Biochemist: The target is a PaaI family thioesterase from an unclassified Paracoccus.

Target sequence: MLLDSACGIAVHSQLGANRGYTTLELKVSYLRGLSERSGKVRATGRTVSVGRRVAFAEATLHDGDGRLCATATSTLLVFDVENRQRAKDLPMTVRGEHGQG

Starting nanobody: QVQLQESGGGLVQAGGSLRLSCKASGIISSIINMTWYRQAPGKERELVALINYEDYPYTVDSVKGRFTISRDNVQNTVYLEMNNLKPEDTAVYYCNAFDRLRLQQYWGQGTQVTVSS

Backbone model:
Amino acid sequence: MLLDSACGIAVHSQLGANRGYTTLELKVSYLRGLSERSGKVRATGRTVSVGRRVAFAEATLHDGDGRLCATATSTLLVFDVENRQRAKDLPMTVRGEHGQG
Amino acid sequence: QVQLQESGGGLVQAGGSLRLSCKASGIISSIINMTWYRQAPGKERELVALINYEDYPYTVDSVKGRFTISRDNVQNTVYLEMNNLKPEDTAVYYCNAFDRLRLQQYWGQGTQVTVSS
């Protein structure tokens, strides 16, 4: 689901290389139906907060005309991830835009 | 276990293009995210781009519009298309895969990208 992906990817982009996530809860509000005439839909996510164990994110879905079609809020579990090969261990956190054509 | 092999690096002039590949093999059914990182000499390893199992992409602001991440599920390969390359893109590029079921990640060996002015 694009809204879950948008939320999860937003959180992942804020995590260091040795941190993972999984979705605990996703609430979706549908505002407008989608059809073949909607064109390419676009989901955009952002973090609300990223804590040591829990993150909160939001996402929106727009159609090809830029109309808002859905919103979502998400609660995610955040945890440490073990390396199975030797890692080049450095903090890896950079801001960026999220989007999908 | 999961094995990652990067390829496609090399020497290119500024303004040029390269396409990096990361082929995943082994027990890959629970890999949910594939990520490109890079590390320039004397700098920390930094996130460049990532893509999830639903083909949802993300690129950092410094490369947005120039780099595109994609994947081929038949070949189990993730690509980083790098266009309009700049000297500051010079780095070793590493592929990373996250296994949600095992809560583990895997790294490739890296591929060098060098952009000359």

Structural biologist: Every structure and binding effect we discuss is predicted by computation rather than measured at the bench.

Biochemist: What does p.Asn52Ser + p.Tyr56Arg + p.Arg100Gly do to the nanobody in the first round?

Structural biologist: In CDR2, Asn52 hydrogen-bonds to target Ser5, while Tyr56 lies against the target helix at Ser5, Ala6 and Ile9 and bonds to the backbone of target Ala43. Arg100, in CDR3, grazes target Thr22. Predicted affinity falls sharply. No reliable binding pose emerges, perhaps because the helix loses close-fitting partners.

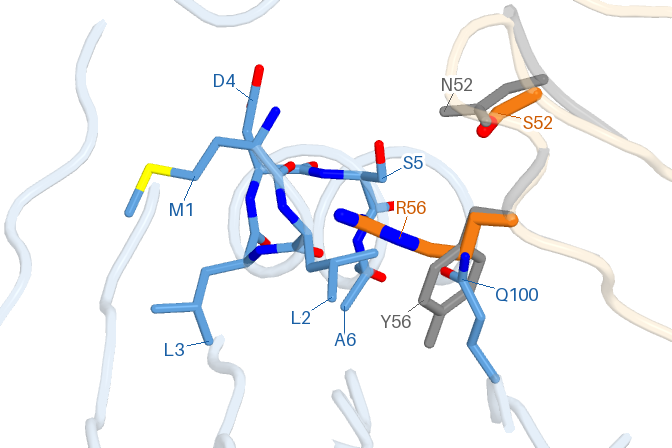
Mutations p.Tyr56Arg + p.Asn52Ser, overlaid on the earlier pose, with old side chains gray, new ones orange and target residues, including Ser5 and Ala6, blue. Each close-up shows one of several predicted models, with close polar atoms joined by dashes; the description keeps to bonds found in a majority of the models.

Biochemist: Back on the starting design, what about p.Asn33Val + p.Tyr58His?

Structural biologist: Asn33, in CDR1, hydrogen-bonds to target His12 and Tyr21, and CDR2's Tyr58 rests on target Ile9 and Ser13. Predicted affinity is about unchanged, so neither mutation is kept. In a shifted pose, Val33 meets target His12 without the bonds, and His58 keeps tyrosine's partners. The retained packing may suffice.

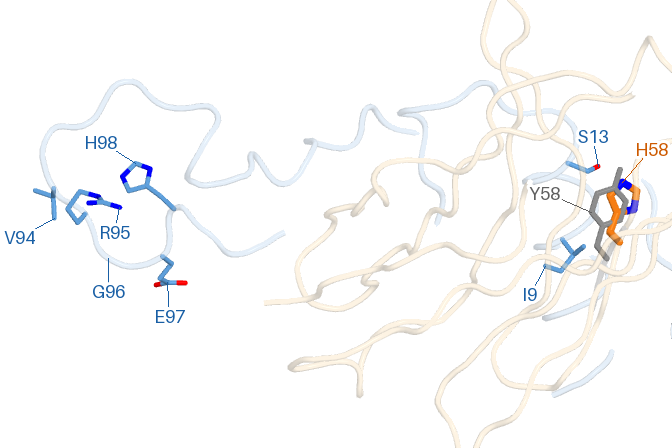
Mutation p.Tyr58His beside target Ile9 and Ser13.

Biochemist: And p.Tyr56Ile + p.Tyr58Asp + p.Phe98Trp?

Structural biologist: Both tyrosines cover target Ile9, and Phe98, in CDR3, sits against target Gly20, Phe79 and Val81. Here predicted affinity falls. The binder's placement becomes uncertain; plausibly, losing two rings and putting a charge beside that nonpolar isoleucine is costly.

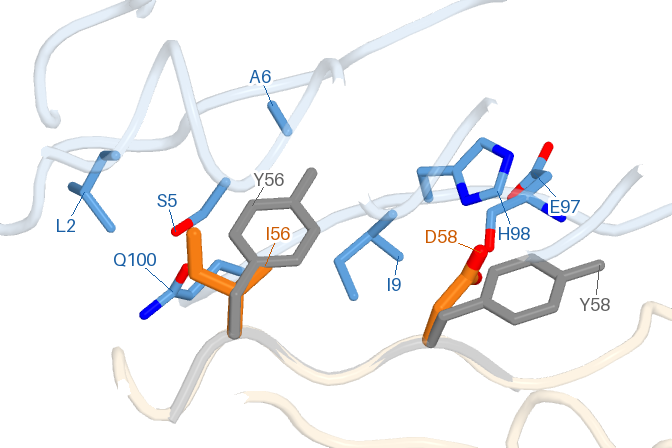
Mutations p.Tyr56Ile + p.Tyr58Asp, overlaid on the earlier pose, with target Ala6 and Ile9.

Biochemist: How does p.Asn33Phe + p.Tyr56Met fare?

Structural biologist: It replaces the asparagine bonded to target His12 and Tyr21 and the ring on the target helix. There is a large fall in predicted affinity, with no dependable pose. Phenylalanine may be too bulky, and methionine cannot copy tyrosine's hydroxyl bond, but their effects are inseparable here.

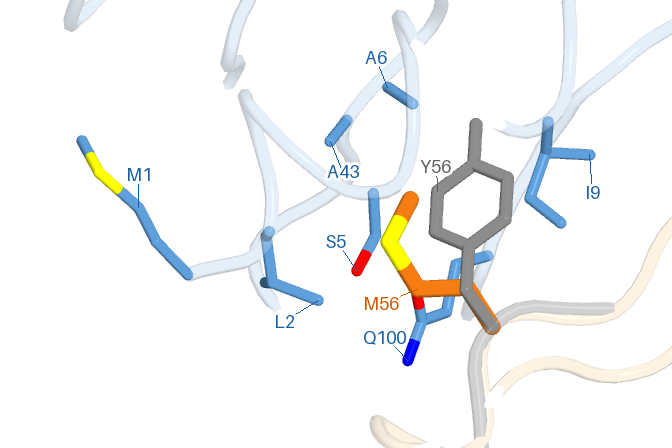
Mutation p.Tyr56Met, overlaid on the earlier pose, with target Ile9 and Ala43.

Biochemist: What about p.Asn33Phe + p.Tyr53Phe + p.Glu54Arg?

Structural biologist: Asn33 has those same bonds. In CDR2, Tyr53 brushes target Asp4, and Glu54 hydrogen-bonds to target Ser5 and the Met1 backbone. Predicted affinity falls steeply. The new contacts are unclear, though crowding at binder position 33 or charge reversal at 54 could be responsible.

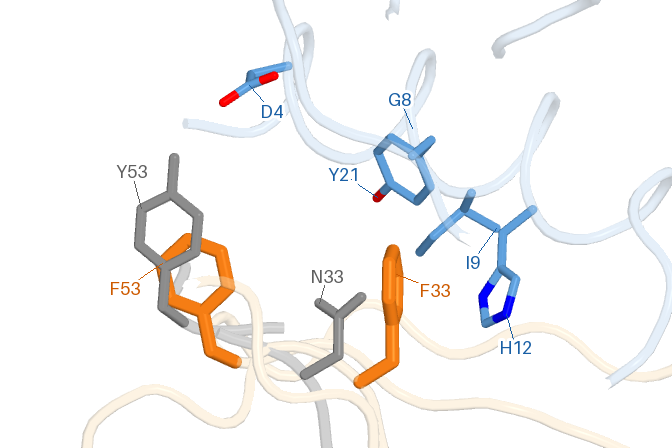
Mutations p.Asn33Phe + p.Tyr53Phe with target Asp4, His12 and Tyr21.

Biochemist: What happens with p.Ser30His + p.Glu54Asn + p.Gln104Arg?

Structural biologist: CDR1's Ser30 has no steady partner, Glu54 holds the start of the target chain, and CDR3's Gln104 skims target Val81 and Glu82. Predicted affinity falls a long way, and the pose is unresolved. A negative charge may matter at binder position 54, since the exposed backbone amides at a helix's beginning generally welcome one.

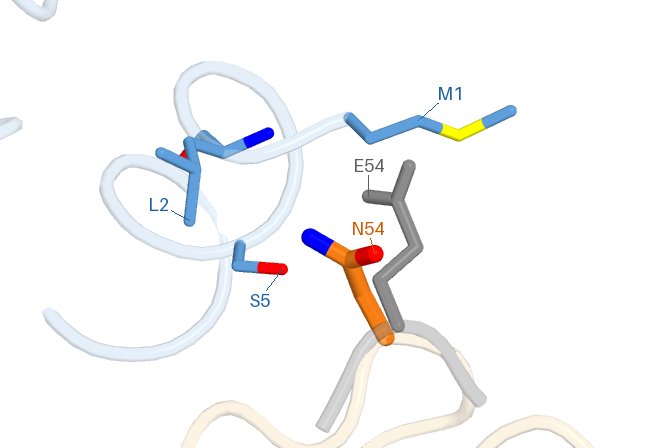
Mutation p.Glu54Asn near target Met1, Leu2 and Ser5.

Biochemist: And the round with p.Tyr56Glu + p.Thr59Arg + p.Arg100Lys?

Structural biologist: Tyr56 covers the target helix, its CDR2 neighbour Thr59 makes no lasting contact, and Arg100 just reaches target Thr22. The fall in predicted affinity is large. Without a trustworthy pose, I can only infer that a carboxylate suits the largely nonpolar patch poorly.

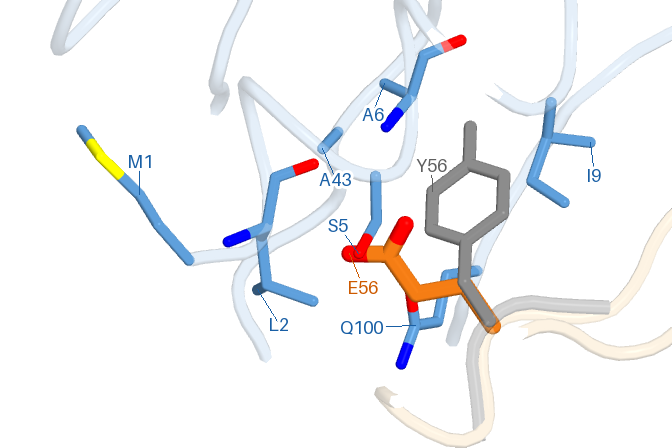
Mutation p.Tyr56Glu, overlaid on the earlier pose, with target Ala6, Ile9 and Ala43.

Biochemist: How about p.Tyr56His + p.Gln104Met + p.Tyr106Asp?

Structural biologist: Tyr56 bridges the target's helix and Ala43. In CDR3, Gln104 lightly meets target Val81 and Glu82, and Tyr106 has no steady contact. Predicted affinity falls, leaving the pose in doubt. Histidine is aromatic, but perhaps too short to span both of tyrosine's sites.

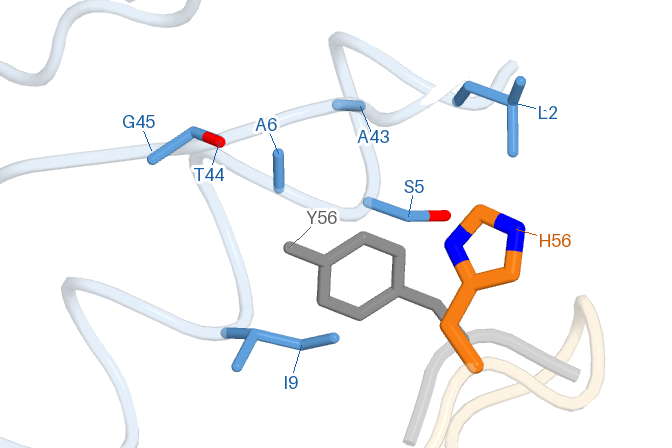
Mutation p.Tyr56His among target Ser5, Ile9 and Ala43.

Biochemist: What comes of p.Ile28Leu + p.Glu54Asn + p.Gln104Arg?

Structural biologist: Ile28, in CDR1, lacks a stable contact, Glu54 bonds to target Met1 and Ser5, and Gln104 is peripheral. Predicted affinity falls sharply, with no settled pose. The latter two mutations have now accompanied two large losses, which casts suspicion on that pair, especially the removed acid.

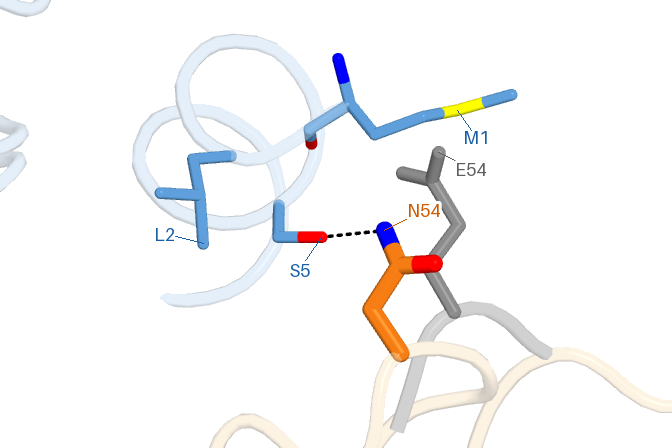
Mutation p.Glu54Asn with target Met1 and Ser5.

Biochemist: What about p.Phe98Ile + p.Arg100Gln + p.Leu103Ser?

Structural biologist: All are in CDR3. Phe98 lies on target Gly20, Phe79 and Val81, Arg100 grazes target Thr22, and Leu103 leans on target Phe79. Predicted affinity rises, making this the best design so far.

The pose shifts. Gln100 hydrogen-bonds to the backbone of target Tyr21, while Ser103 stays on target Phe79 and pairs backbone to backbone with target Glu82. Ile98 makes only glancing contacts. The binder framework gains a hydrogen bond from Gln39 to target Thr93 and a salt bridge from Arg45 to target Glu97, but binder Asn33 loses its bonds and Glu54 nears the like-charged target Asp4. The new polar contacts may outweigh those costs, though no single mutation can take the credit.

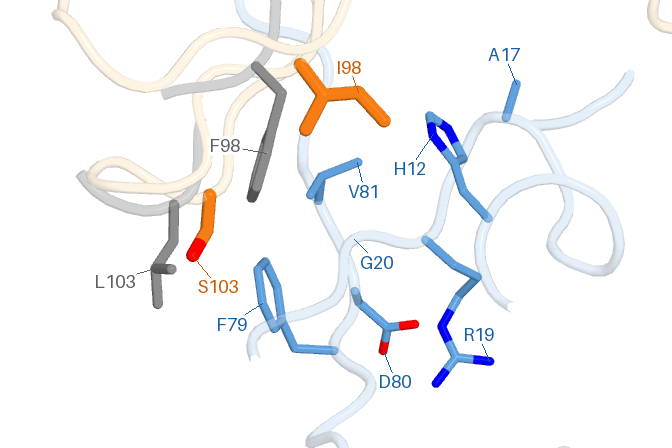
Mutations p.Phe98Ile + p.Leu103Ser with target Gly20, Phe79 and Val81.

Biochemist: With those three carried forward, what does p.Leu50Asn + p.Tyr56Ile do?

Structural biologist: CDR2's Leu50 nestles against target Ile9, His12 and Ser13, and Tyr56 now also reaches target Leu2. Predicted affinity falls heavily. No clear pose remains, possibly because both mutations erode the nonpolar cover over the helix.

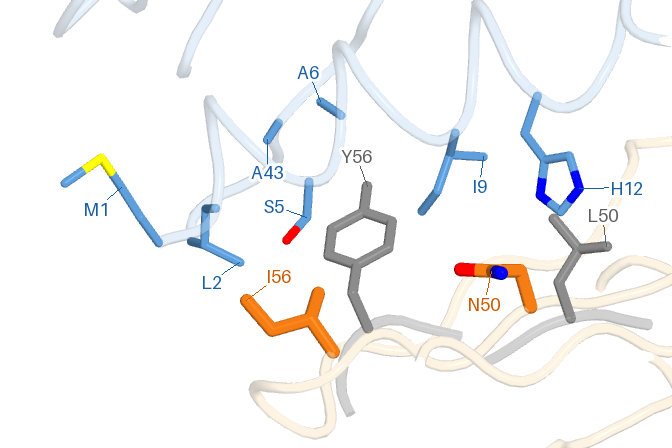
Mutations p.Tyr56Ile + p.Leu50Asn with target Ile9, His12 and Ala43.

Biochemist: And p.Leu50Met + p.Glu54Val + p.Ile98Asp?

Structural biologist: Leu50 sits on that helix, Glu54 bonds to target Met1 and Ser5, and Ile98 brushes target His12, Arg19 and Val81. The result is a steep fall in predicted affinity. The pose is unreliable; losing the binder's acid at 54 fits earlier rounds, but either other mutation could contribute.

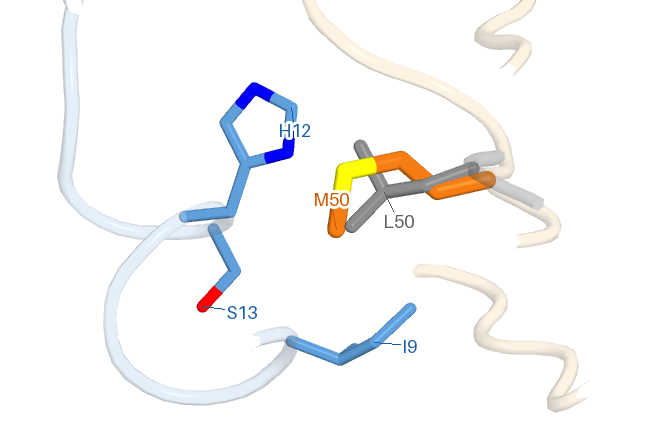
Mutation p.Leu50Met beside target Ile9, His12 and Ser13.

Biochemist: How does p.Glu54Gln + p.Gln100Arg turn out?

Structural biologist: Glu54 makes its two bonds close to target Asp4, and Gln100 holds the backbone of target Tyr21. Predicted affinity falls sharply, without a credible pose. Any relief of charge repulsion seems outweighed by losing the acid, the bond from binder Gln100, or both.

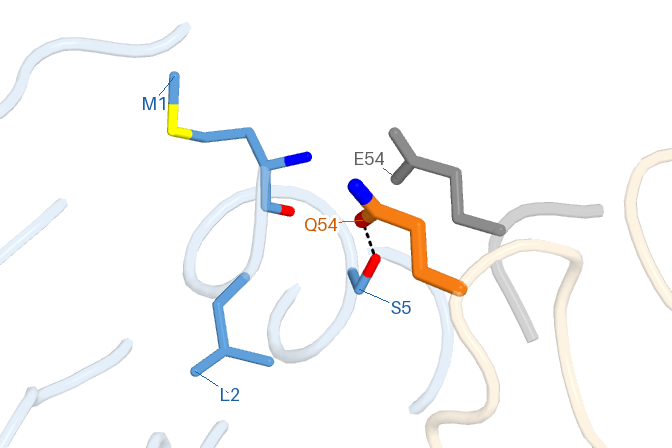
Mutation p.Glu54Gln near target Met1, Leu2 and Ser5.

Biochemist: What about p.Thr35Gln + p.Gln104Asn?

Structural biologist: Thr35, in CDR1, scarcely reaches target His12, and Gln104 now rests on target Arg84. Predicted affinity falls far below that of the best design so far. The pose is uncertain, and these modest contacts do not explain so large a loss.

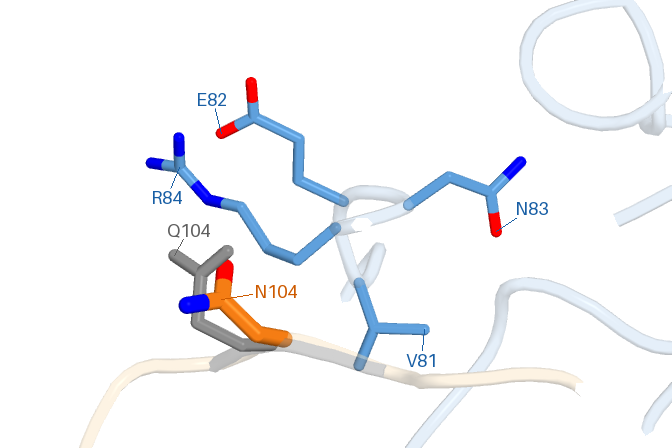
Mutation p.Gln104Asn with target Glu82 and Arg84.

Biochemist: And p.Asn33Asp + p.Ile98Gln?

Structural biologist: Asn33 now only skims target His12 and Tyr21, as Ile98 does target His12, Arg19 and Val81. Predicted affinity rises sharply, and both mutations join the best design so far.

Asp33 presses against target His12 and Tyr21 and hydrogen-bonds to both, while Gln98 bonds to the backbone of target Arg19. Binder Gln100 settles onto target Tyr21 and Phe79. Binder Glu54 is no longer close to target Asp4, and the framework links to target Thr93 and Glu97 disappear. Aspartate is probably the stronger acceptor for those two side chains, and glutamine offers a bond that isoleucine's side chain cannot, but the gain belongs to the pair.

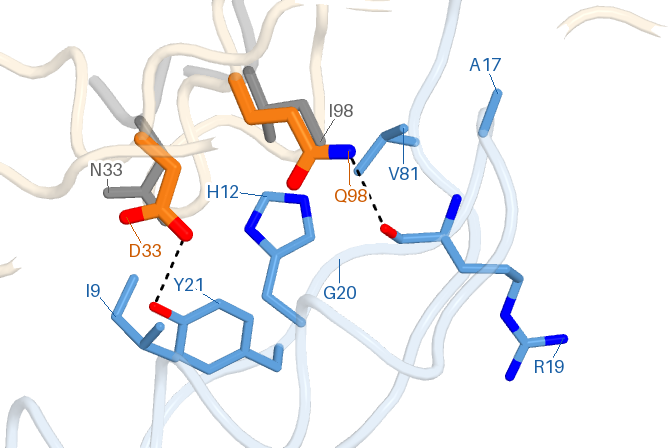
Mutations p.Ile98Gln + p.Asn33Asp with target His12, Arg19 and Tyr21.

Biochemist: On that design, what does p.Glu54Asp + p.Gln104Arg do?

Structural biologist: Glu54 touches target Met1 and bonds to target Ser5, and Gln104 lies against target Arg84. Predicted affinity holds roughly level, so the pair is not kept. Asp54 bonds to the backbone of target Met1, Arg104 stays on target Arg84 despite their like charges, and the framework regains contact with target Thr93. This suggests that charge matters more than length at binder position 54.

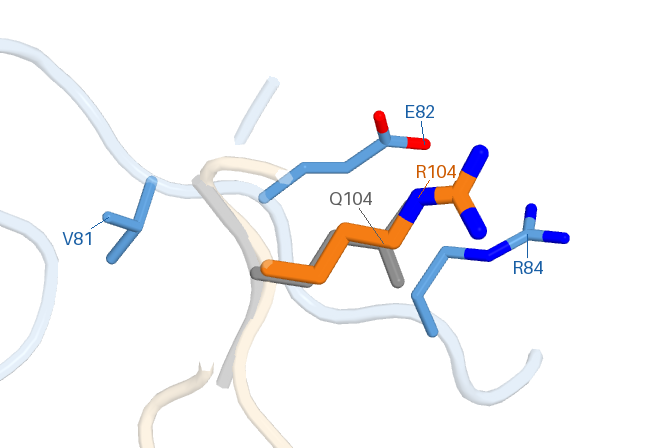
Mutation p.Gln104Arg beside target Val81, Glu82 and Arg84.

Biochemist: How about p.Asp33Leu + p.Tyr56Ser + p.Ser103Asp?

Structural biologist: Asp33 bonds to target His12 and Tyr21, Tyr56 spans the target's helix and Ala43, and Ser103 meets target Phe79 and Glu82. Predicted affinity falls steeply, and no pose is convincing. Leucine cannot make aspartate's bonds, and serine probably leaves much of tyrosine's space empty.

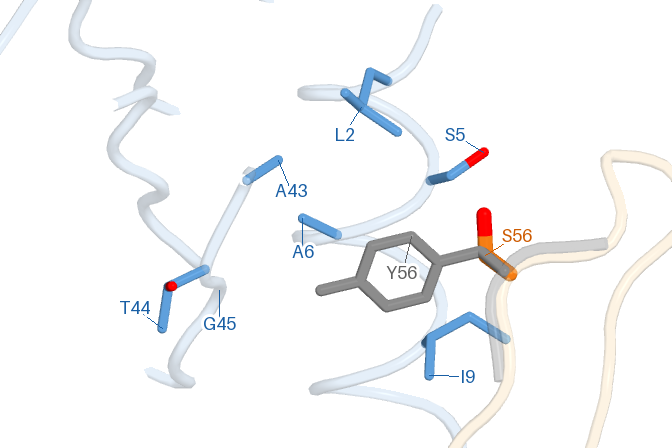
Mutation p.Tyr56Ser, overlaid on the earlier pose, with target Leu2, Ile9 and Ala43.

Biochemist: Which design comes out best overall?

Structural biologist: The one carrying p.Asn33Asp + p.Phe98Gln + p.Arg100Gln + p.Leu103Ser, whose predicted affinity is far above the starting design's.

Its sequence: QVQLQESGGGLVQAGGSLRLSCKASGIISSIIDMTWYRQAPGKERELVALINYEDYPYTVDSVKGRFTISRDNVQNTVYLEMNNLKPEDTAVYYCNAQDQLRSQQYWGQGTQVTVSS

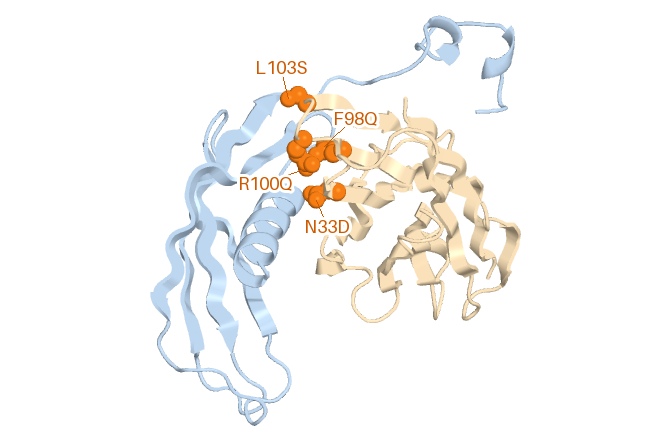
The whole final complex, with the target pale blue, the binder pale orange and side chains that differ from the start as orange spheres.

Biochemist: So what does this target want from a binder?

Structural biologist: The predictions favor nonpolar and aromatic cover around target Ile9, supplied by binder Leu50, Tyr56 and Tyr58, although histidine seems tolerated at 58. They also favor two binder acids: one at 54, by the start of the target chain, and Asp33, facing target His12 and Tyr21.

In CDR3 they favor neutral polar residues. Gln98 reaches the backbone of target Arg19, Gln100 lies on target Tyr21 and Phe79, and Ser103 and the unchanged Gln105 pair with the target backbone around Glu82.

In the binder, they argue against replacing Tyr56, removing the negative charge at 54, or putting a large nonpolar side chain at 33. Each of those changes comes bundled with other mutations, so the advice rests on recurring patterns rather than isolated effects.